# Mutating a helical minibinder against a Bradyrhizobium beta-barrel

The binder covers a largely hydrophobic stretch of beta strands, edged by loops with charged side chains, on an outer membrane beta-barrel domain-containing protein from Bradyrhizobium. It is 70 residues long and lays two helices across this surface.

Target sequence: MIFEPRYVVAAFGLIVSSPLVHAEEKEPLAVIELGAATERSIQDGTYSAGPSAAVEFPVIKDWLEIETGISPLFRAGQTEWQADVLFKKPFTINEHVEFMVGAGPQLSYATAGGGTKVAGEFAMEWMIWPTKDRKFGWFIEPTYSVTLNKGHEQAIGLTGGLMIALY

Starting binder: DKKKKDDDDLKLQKAIVKAVIKAADKGIESASKKLDSIKDKNSPEAIFLKVIIALLKIIIAILEKYLERN

A model of the two together, with the target as the first chain:
């Protein structure tokens, strides 16, 4: 009632269509993240899981990175497709590890007639680069989400996988 | 041998990028066909498909810029 899904979904589309501010020197153009995601509903304890793919790119050096991704999450009897845009602040821990905190909108669509839901998503991410050339690595990303729809469904999630940095 | 390793890494990265672009193009094609079959272009499913197509196009643009650079 407070939110019309059309306007919220349109706003999400506008956010991801915003012009990109090009990162300054010595950062990758983008990082591809490929992995698996799991999610557990806090309200009913159900689990879902599926593959996840995302691209992360710097916008303001050392201050702002944007990640956008798509994840089909499977549970008994249905698939929930999730798309998100996360605005993340990076912190360099050492030459091998970066930590990020972020937040942003998540849009989901359930194939079994649940319709489209909009959520706020909060994430932490550790990016681990085993070699100093930082071309390949892995990540782990716990998340927390709250739907903006009536009921304010909450979920905790965990995504992890491989990274490919593109310079 | 450092130069050879760097050349091999670039070859691998390009192959992965091209595969991701190909998968994204197929995703756009599938989503577009589904979207065309939906009567109400303002329905929740149609709007979600439009968002997915837009995201995939952004991803392709970034990855194609990488390929131009390298």
């Amino acid at each position: 009632m407070i939110f019309e899904p059309r306007y919220v979904v349109a706003a999400f589309g506008l956010i991801v269509s915003s012009p990109l501010v090009h990162a300054e020197e010595k950062e990758p153009l983008a990082v591809i993240e490929l992995g698996a995601a799991t999610e557990r509903s806090i309200q009913d304890g159900t689990y879902s899981a599926g593959p996840s793919a995302a691209v992360e790119f710097p916008v303001i050096k050392d201050w702002l990175e944007i990640e956008t991704g798509i994840s089909p999450l499977f549970r008994a009897g249905q698939t929930e497709w999730q798309a998100d845009v996360l605005f993340k602040k990076p912190f360099t821990i050492n030459e091998h590890v970066e930590f990020m905190v972020g937040a942003g909108p998540q849009l989901s669509y359930a194939t079994a007639g649940g319709g489209t839901k909009v959520a706020g998503e909060f994430a932490m991410e550790w990016m681990i680069w085993p070699t100093k050339d930082r071309k390949f690595g892995w990540f782990i990303e716990p998340t927390y989400s709250v739907t903006l729809n009536k009921g304010h469904e909450q979920a905790i999630g965990l995504t992890g996988g491989l990274m490919i940095a593109l310079y | 041998d450092k130069k050879k390793k760097d050349d091999d890494d670039l070859k691998l990265q390009k192959a992965i990028v091209k595969a991701v672009i190909k998968a994204a193009d197929k995703g756009i094609e599938s989503a577009s066909k589904k979207l065309d079959s939906i009567k109400d272009k303002n329905s929740p499913e149609a709007i979600f498909l439009k968002v997915i197509i837009a995201l995939l196009k952004i991803i392709i643009a970034i990855l194609e810029k990488y390929l131009e650079r390298n």

All structures and binding outcomes here come from a prediction model, not from measurement. Each candidate carries mutations in the binder and is compared with the reference, the best design up to that point.

## Serine in place of Pro44, phenylalanine in place of Tyr66

Both positions belong to the second helix. Pro44 rests on the target's Thr116 and makes a backbone hydrogen bond to it, while Tyr66 lies against the target's Leu166 and Tyr167.

Predicted binding is greatly improved, and this candidate becomes the reference. Ser44 adds hydrogen bonds to Thr116 and touches the target's Gly115, while Phe66 keeps the tyrosine's partners. The gain could come from serine's extra bonding, a less polar ring beside Leu166, or both.

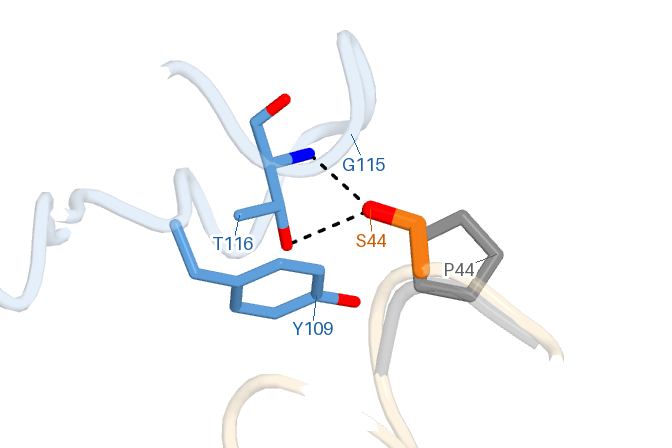
Serine in place of Pro44 near target Tyr109, Gly115 and Thr116, with the old side chain gray, the new one orange and target residues blue. Dashes in these pictures mark polar contacts in a single prediction; only those that persist from model to model count as bonds in the text.

## Aspartate in place of Leu55

Leu55, midway along the second helix, only grazes the target's Thr68, Ala83 and Val85.

Predicted affinity is essentially unchanged, so the reference stands. Asp55 hydrogen-bonds to Thr68, a gain that may be offset by the cost of shielding a charge from water.

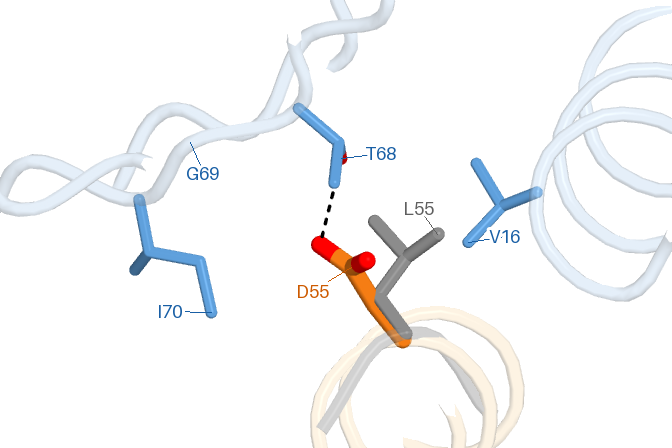
Aspartate in place of Leu55 near target Thr68, Gly69 and Ile70, with the old binder overlaid on the new pose.

## Valine in place of Ile62

Ile62, in the second helix, sits against the target's Val55 and Phe57.

The mutation leaves predicted binding about level and is not kept. The shorter valine retains Phe57 but loses Val55, suggesting that the latter contact matters little from this position.

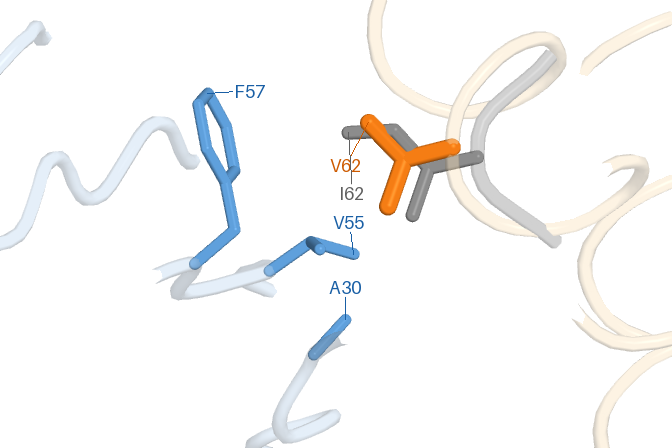
Valine in place of Ile62, with target Ala30, Val55 and Phe57.

## Valine in place of Lys5

Early in the first helix, Lys5 forms a salt bridge with the target's Asp133, though it also lies near the target's like-charged Lys135.

Predicted affinity decreases, and the lysine stays. Val5 finds no lasting partner, so the salt bridge appears to outweigh any repulsion.

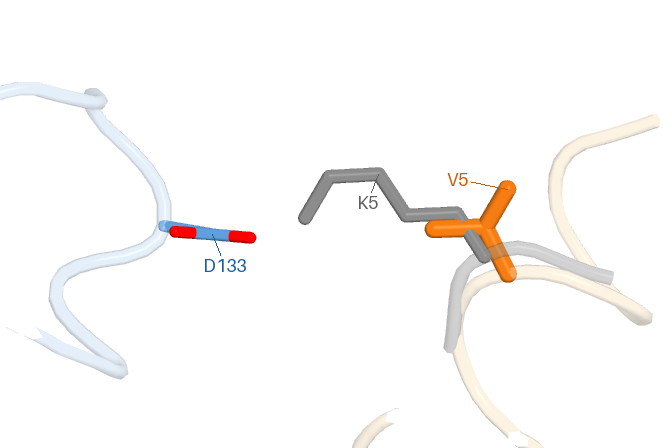
Valine in place of Lys5, with target Asp133.

## Glutamine in place of Leu55

The reference still has Leu55, in faint contact with the target's Thr68, Ala83 and Val85.

Predicted binding is improved, and Gln55 is carried forward. It hydrogen-bonds to the target's Thr68 and the backbone of Gly69 and Asp84, and fits against Thr68 and Ile70. Longer than aspartate and uncharged, glutamine can both donate and accept hydrogen bonds, which probably suits these backbone groups.

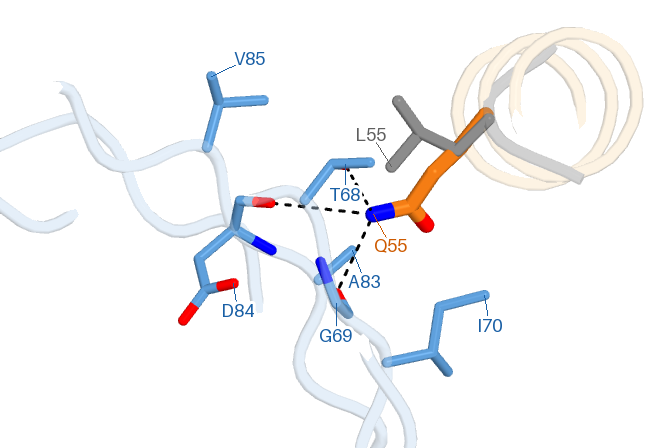
Glutamine in place of Leu55, with target Thr68, Gly69, Ile70, Ala83, Asp84 and Val85.

## Proline in place of Leu49

Leu49, early in the second helix, has no consistent contact with the target.

Predicted affinity increases, making this the new reference. Pro49 has no consistent contact either. The binder's Ser44 even loses its backbone-mediated hydrogen bonds with the target's Thr116, and its Glu45 leaves the target's Tyr109. Proline may reshape the start of the helix, but the contacts do not explain the gain.

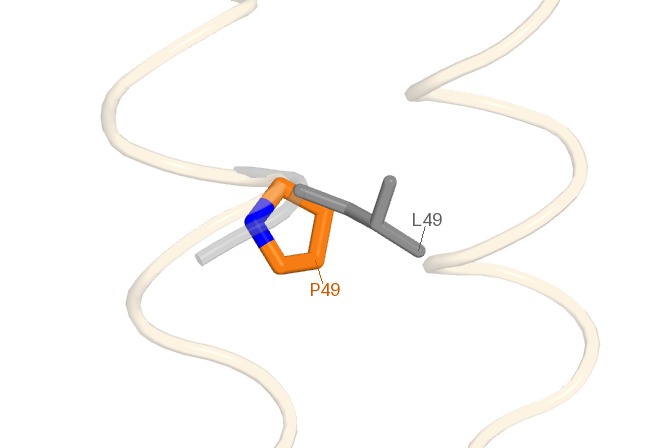
Proline in place of Leu49, with no target residue near enough to draw.

## Serine in place of Asp6, histidine in place of Phe66

Asp6, in the first helix, pairs with the target's Lys135, and Phe66 leans on the target's Leu166.

Predicted binding is sharply reduced, and both mutations are dropped. The model cannot place this binder reliably. Removing a salt bridge and putting a polar ring beside leucine are both plausible causes.

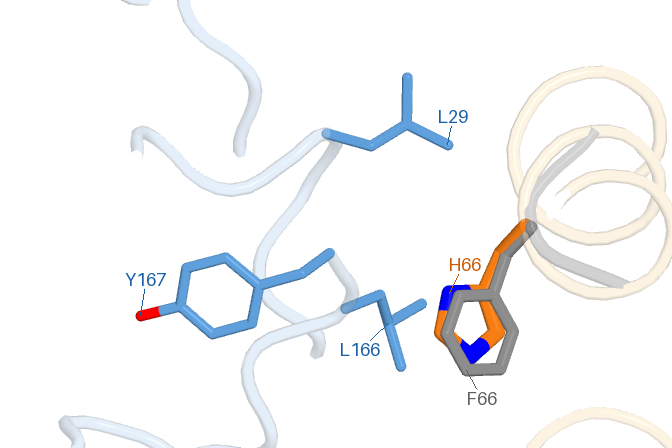
Histidine in place of Phe66 near target Leu29, Leu166 and Tyr167, with the candidate overlaid on the earlier pose.

## Leucine in place of Asp9

Asp9, in the first helix, forms a salt bridge with the target's Lys135 and touches Phe136, with the target's Asp133 close enough to repel it.

A large decrease in predicted affinity rules this candidate out. Leu9 keeps only Phe136. The binder's Lys5 and Asp6 also lose their salt bridges, and its Leu12 slips off Phe136, so Asp9 seems to hold this whole charged cluster in position.

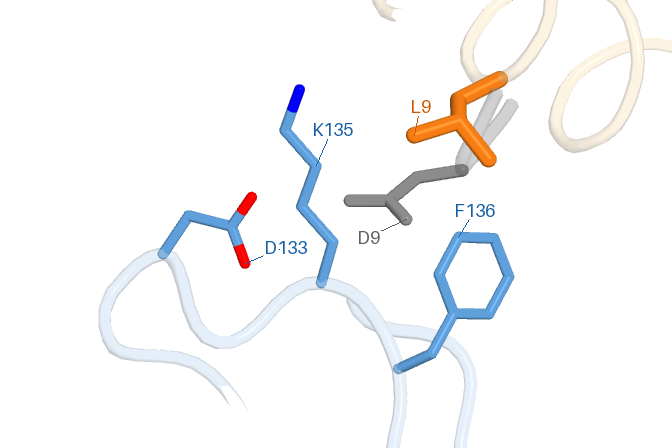
Leucine in place of Asp9, with target Asp133, Lys135 and Phe136.

## Asparagine in place of Phe48, methionine in place of Ile59

In the second helix, Phe48 spreads across the target's Trp81, Ala83, Leu107, Ser108 and Tyr109. Ile59 meets the target's Val55 and Thr68.

Predicted binding is much reduced, and the reference holds. Asn48 hydrogen-bonds to the target backbone at Ser108 and Lys117 but gives up Trp81, Ala83 and Tyr109, while Met59 keeps only Val55. Lost aromatic packing is a likely cause, though the methionine may contribute.

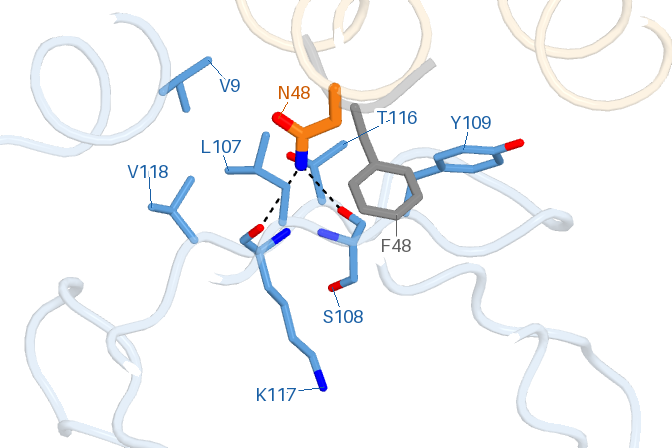
Asparagine in place of Phe48 near target Leu107, Ser108, Tyr109 and Lys117, with the old binder overlaid on the new pose.

## Glycine in place of Leu56, methionine in place of Leu63

Both sit in the second helix. Leu56 has no stable target partner in the reference, and Leu63 touches the target's Ile32.

Predicted affinity increases, and both mutations enter the reference. Met63 reaches the target's Ile32, Val55 and Leu166, while Gly56 stays out of steady contact. The binder's Val20 gains target Ile32, as its Ile52 and Ile59 lose target Ile70 and Thr68, respectively. Flexible methionine may fill this hydrophobic patch better, but its effect cannot be separated from the glycine's.

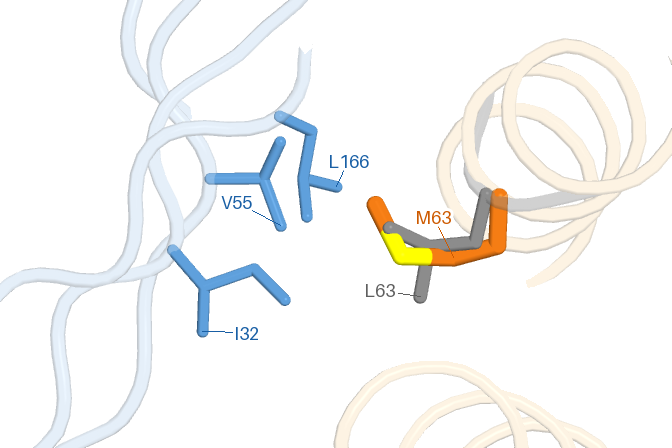
Methionine in place of Leu63, with target Ile32, Val55 and Leu166.

## Lysine in place of Val51, histidine in place of Arg69

Along the second helix, Val51 contacts the target's Leu107, and Arg69 lies on the target's Leu29.

Predicted affinity decreases steeply, so neither mutation is retained. Lys51 still meets Leu107 but brings a charge to a nonpolar spot. His69 loses Leu29, and the binder's Asn70 loses its hydrogen bond to the target's Tyr167 backbone. Either mutation could be responsible.

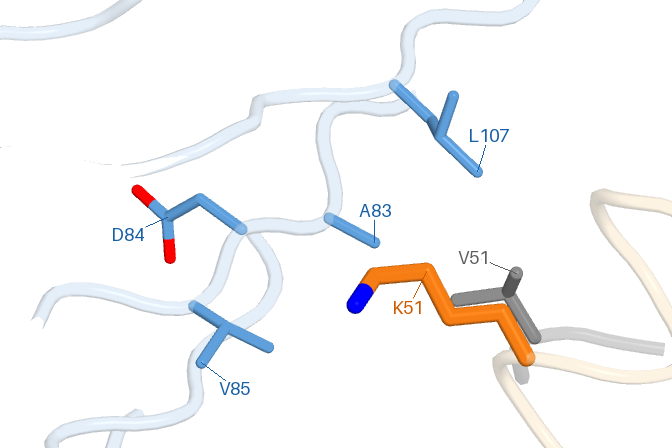
Lysine in place of Val51, with target Ala83, Asp84, Val85 and Leu107.

## Leucine in place of Gln13, asparagine in place of Gln55

Gln13, in the first helix, rests on the target's Phe136 and hydrogen-bonds to the backbone of Ala165. Gln55 bonds to the target's Thr68 and Gly69 backbone.

The pair greatly reduces predicted binding and is set aside. No dependable pose emerges. Leucine's side chain cannot hydrogen-bond and asparagine has a shorter reach, so both polar anchors may be compromised.

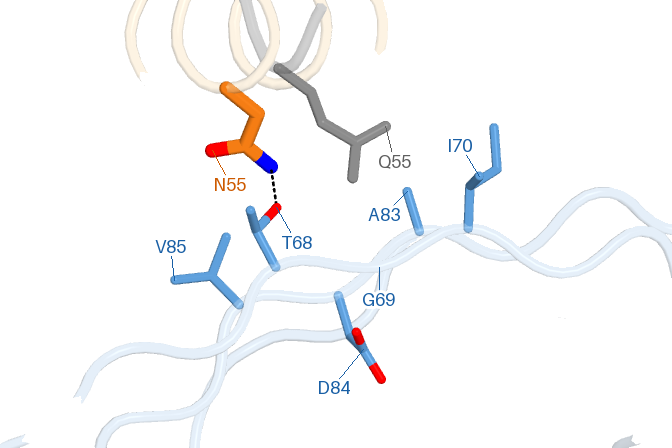
Asparagine in place of Gln55, with target Thr68, Gly69, Ile70 and Asp84.

## Glutamate in place of Lys5, aspartate in place of Asn70

Lys5 pairs with the target's Asp133. Asn70, the binder's last residue, hydrogen-bonds to the backbone of the target's Tyr167.

Predicted affinity decreases markedly, and the reference is kept. The binder's position becomes uncertain. Glu5 would be expected to repel Asp133, consistent with the valine result, although Asp70 may also do harm.

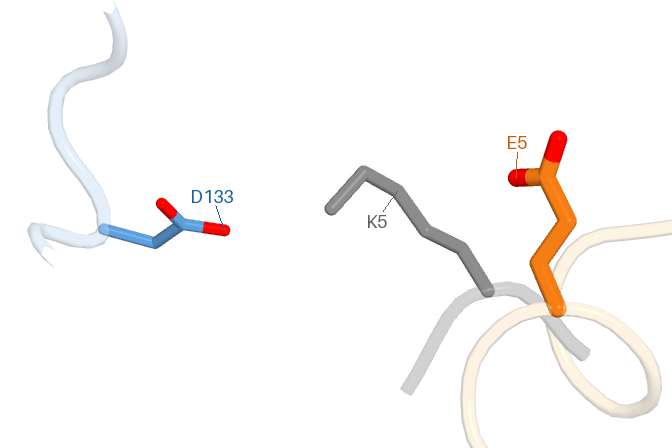
Glutamate in place of Lys5, with target Asp133.

## Leucine in place of Gln13, isoleucine in place of Lys65

Gln13 engages the target's Phe136 and Ala165 backbone, while Lys65, late in the second helix, lies along the target's Leu29.

Predicted binding is heavily reduced, and the candidate is discarded. Again there is no trustworthy pose. Both candidates with Leu13 behave this way, hinting that the glutamine's hydrogen bond matters, but neither tests it alone.

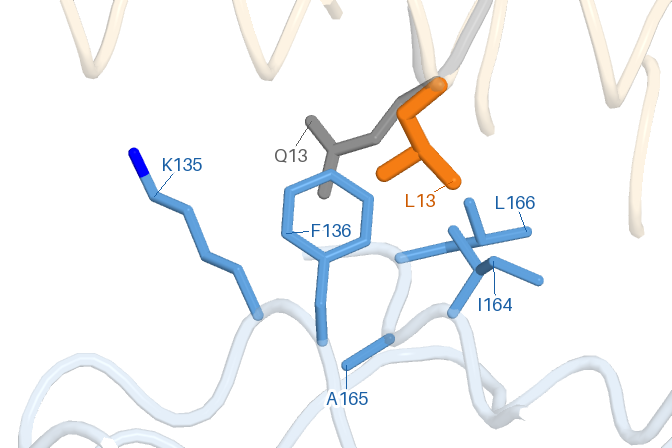
Leucine in place of Gln13 near target Phe136, Ile164, Ala165 and Leu166, with the candidate overlaid on the earlier pose.

## Histidine in place of Gln55, methionine in place of Arg69

Gln55 hydrogen-bonds to the target's Thr68 and Gly69 backbone, and Arg69 contacts the target's Leu29.

Predicted affinity decreases substantially, leaving the reference as it is. His55 keeps the Thr68 bond but merely presses against Gly69, and Met69 only brushes the target's Leu29 and Tyr167. The binder's Val20, Phe48 and Met63 also lose contacts. A rigid ring may fit less well than glutamine, though losing the arginine could matter too.

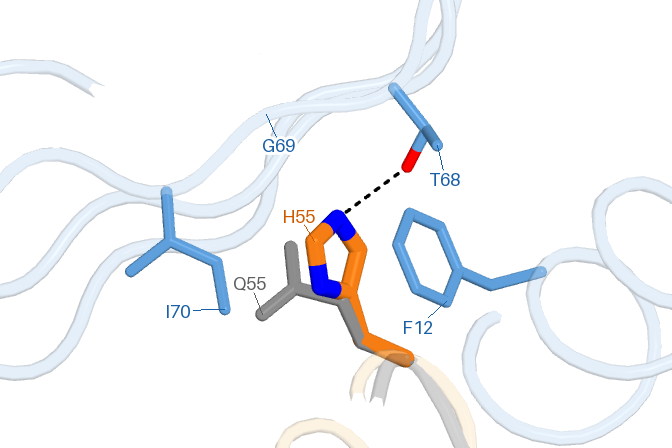
Histidine in place of Gln55 near target Thr68, Gly69 and Ile70, with the old binder overlaid on the new pose.

## Leucine in place of Phe48

Phe48 covers the target patch formed by Trp81, Ala83, Leu107, Ser108 and Tyr109.

This single mutation strongly reduces predicted binding and is not adopted. Leu48 reaches only Tyr109. Hydrophobicity alone appears insufficient here, and the patch probably needs the breadth of an aromatic ring.

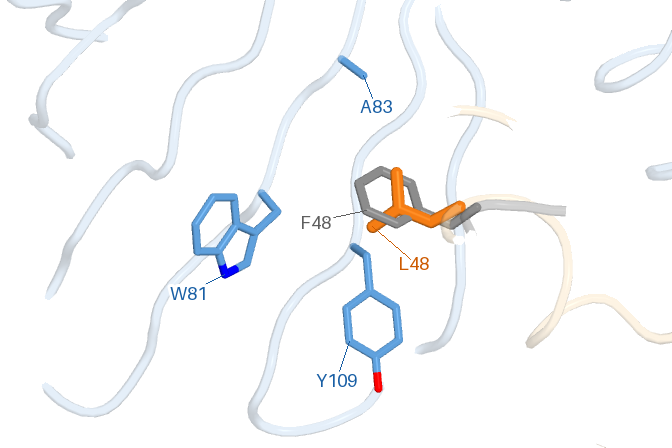
Leucine in place of Phe48 near target Trp81, Ala83 and Tyr109, with the old binder overlaid on the new pose.

## Isoleucine in place of Val20

Val20, in the first helix, touches the target's Ile32.

Predicted binding is effectively unchanged, so valine remains. Ile20 meets the same partner, and its extra carbon seems to add nothing.

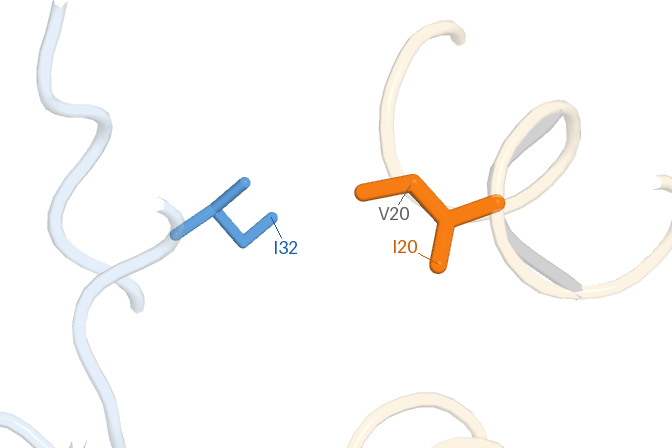
Isoleucine in place of Val20, with target Ile32.

## The final design and what the target favors

The best design carries Ser44, Pro49, Gln55, Gly56, Met63 and Phe66. Its predicted binding is greatly improved over the start, and its interface is modelled with confidence.

Final binder: DKKKKDDDDLKLQKAIVKAVIKAADKGIESASKKLDSIKDKNSSEAIFPKVIIAQGKIIIAIMEKFLERN

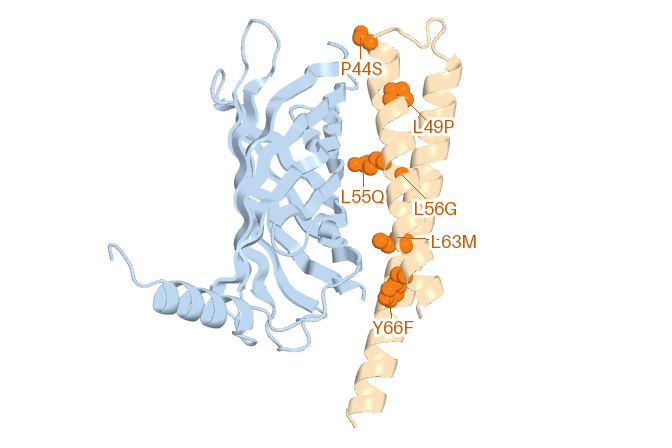
The final complex, with the target pale blue, the binder pale orange and side chains that differ from the start as orange spheres.

On the first helix, the predictions favor a positive Lys5 opposite the target's Asp133 and a negative Asp9 opposite its Lys135, with the binder's Asp6 probably helping. Gln13 appears useful for bonding to the target's Ala165 backbone. The binder's Leu12, Ile16, Val17 and Val20 supply nonpolar cover for the target's Phe136, Ile164, Leu166 and Ile32.

On the second helix, they favor an aromatic Phe48 over the target's Trp81, Leu107 and Tyr109, and a long, neutral Gln55 bonding to its Thr68 and Gly69. Nonpolar Met63 and Phe66 fit around the target's Leu166, although each arrived alongside another mutation. Binder positions 20 and 62 accept either valine or isoleucine.

The clearest things to avoid are hydrophobic replacements for Lys5 or Asp9 and a smaller side chain at binder position 48. Paired mutations suggest, less firmly, avoiding leucine at 13, a negative charge at 5, a positive charge at 51 and the loss of Arg69.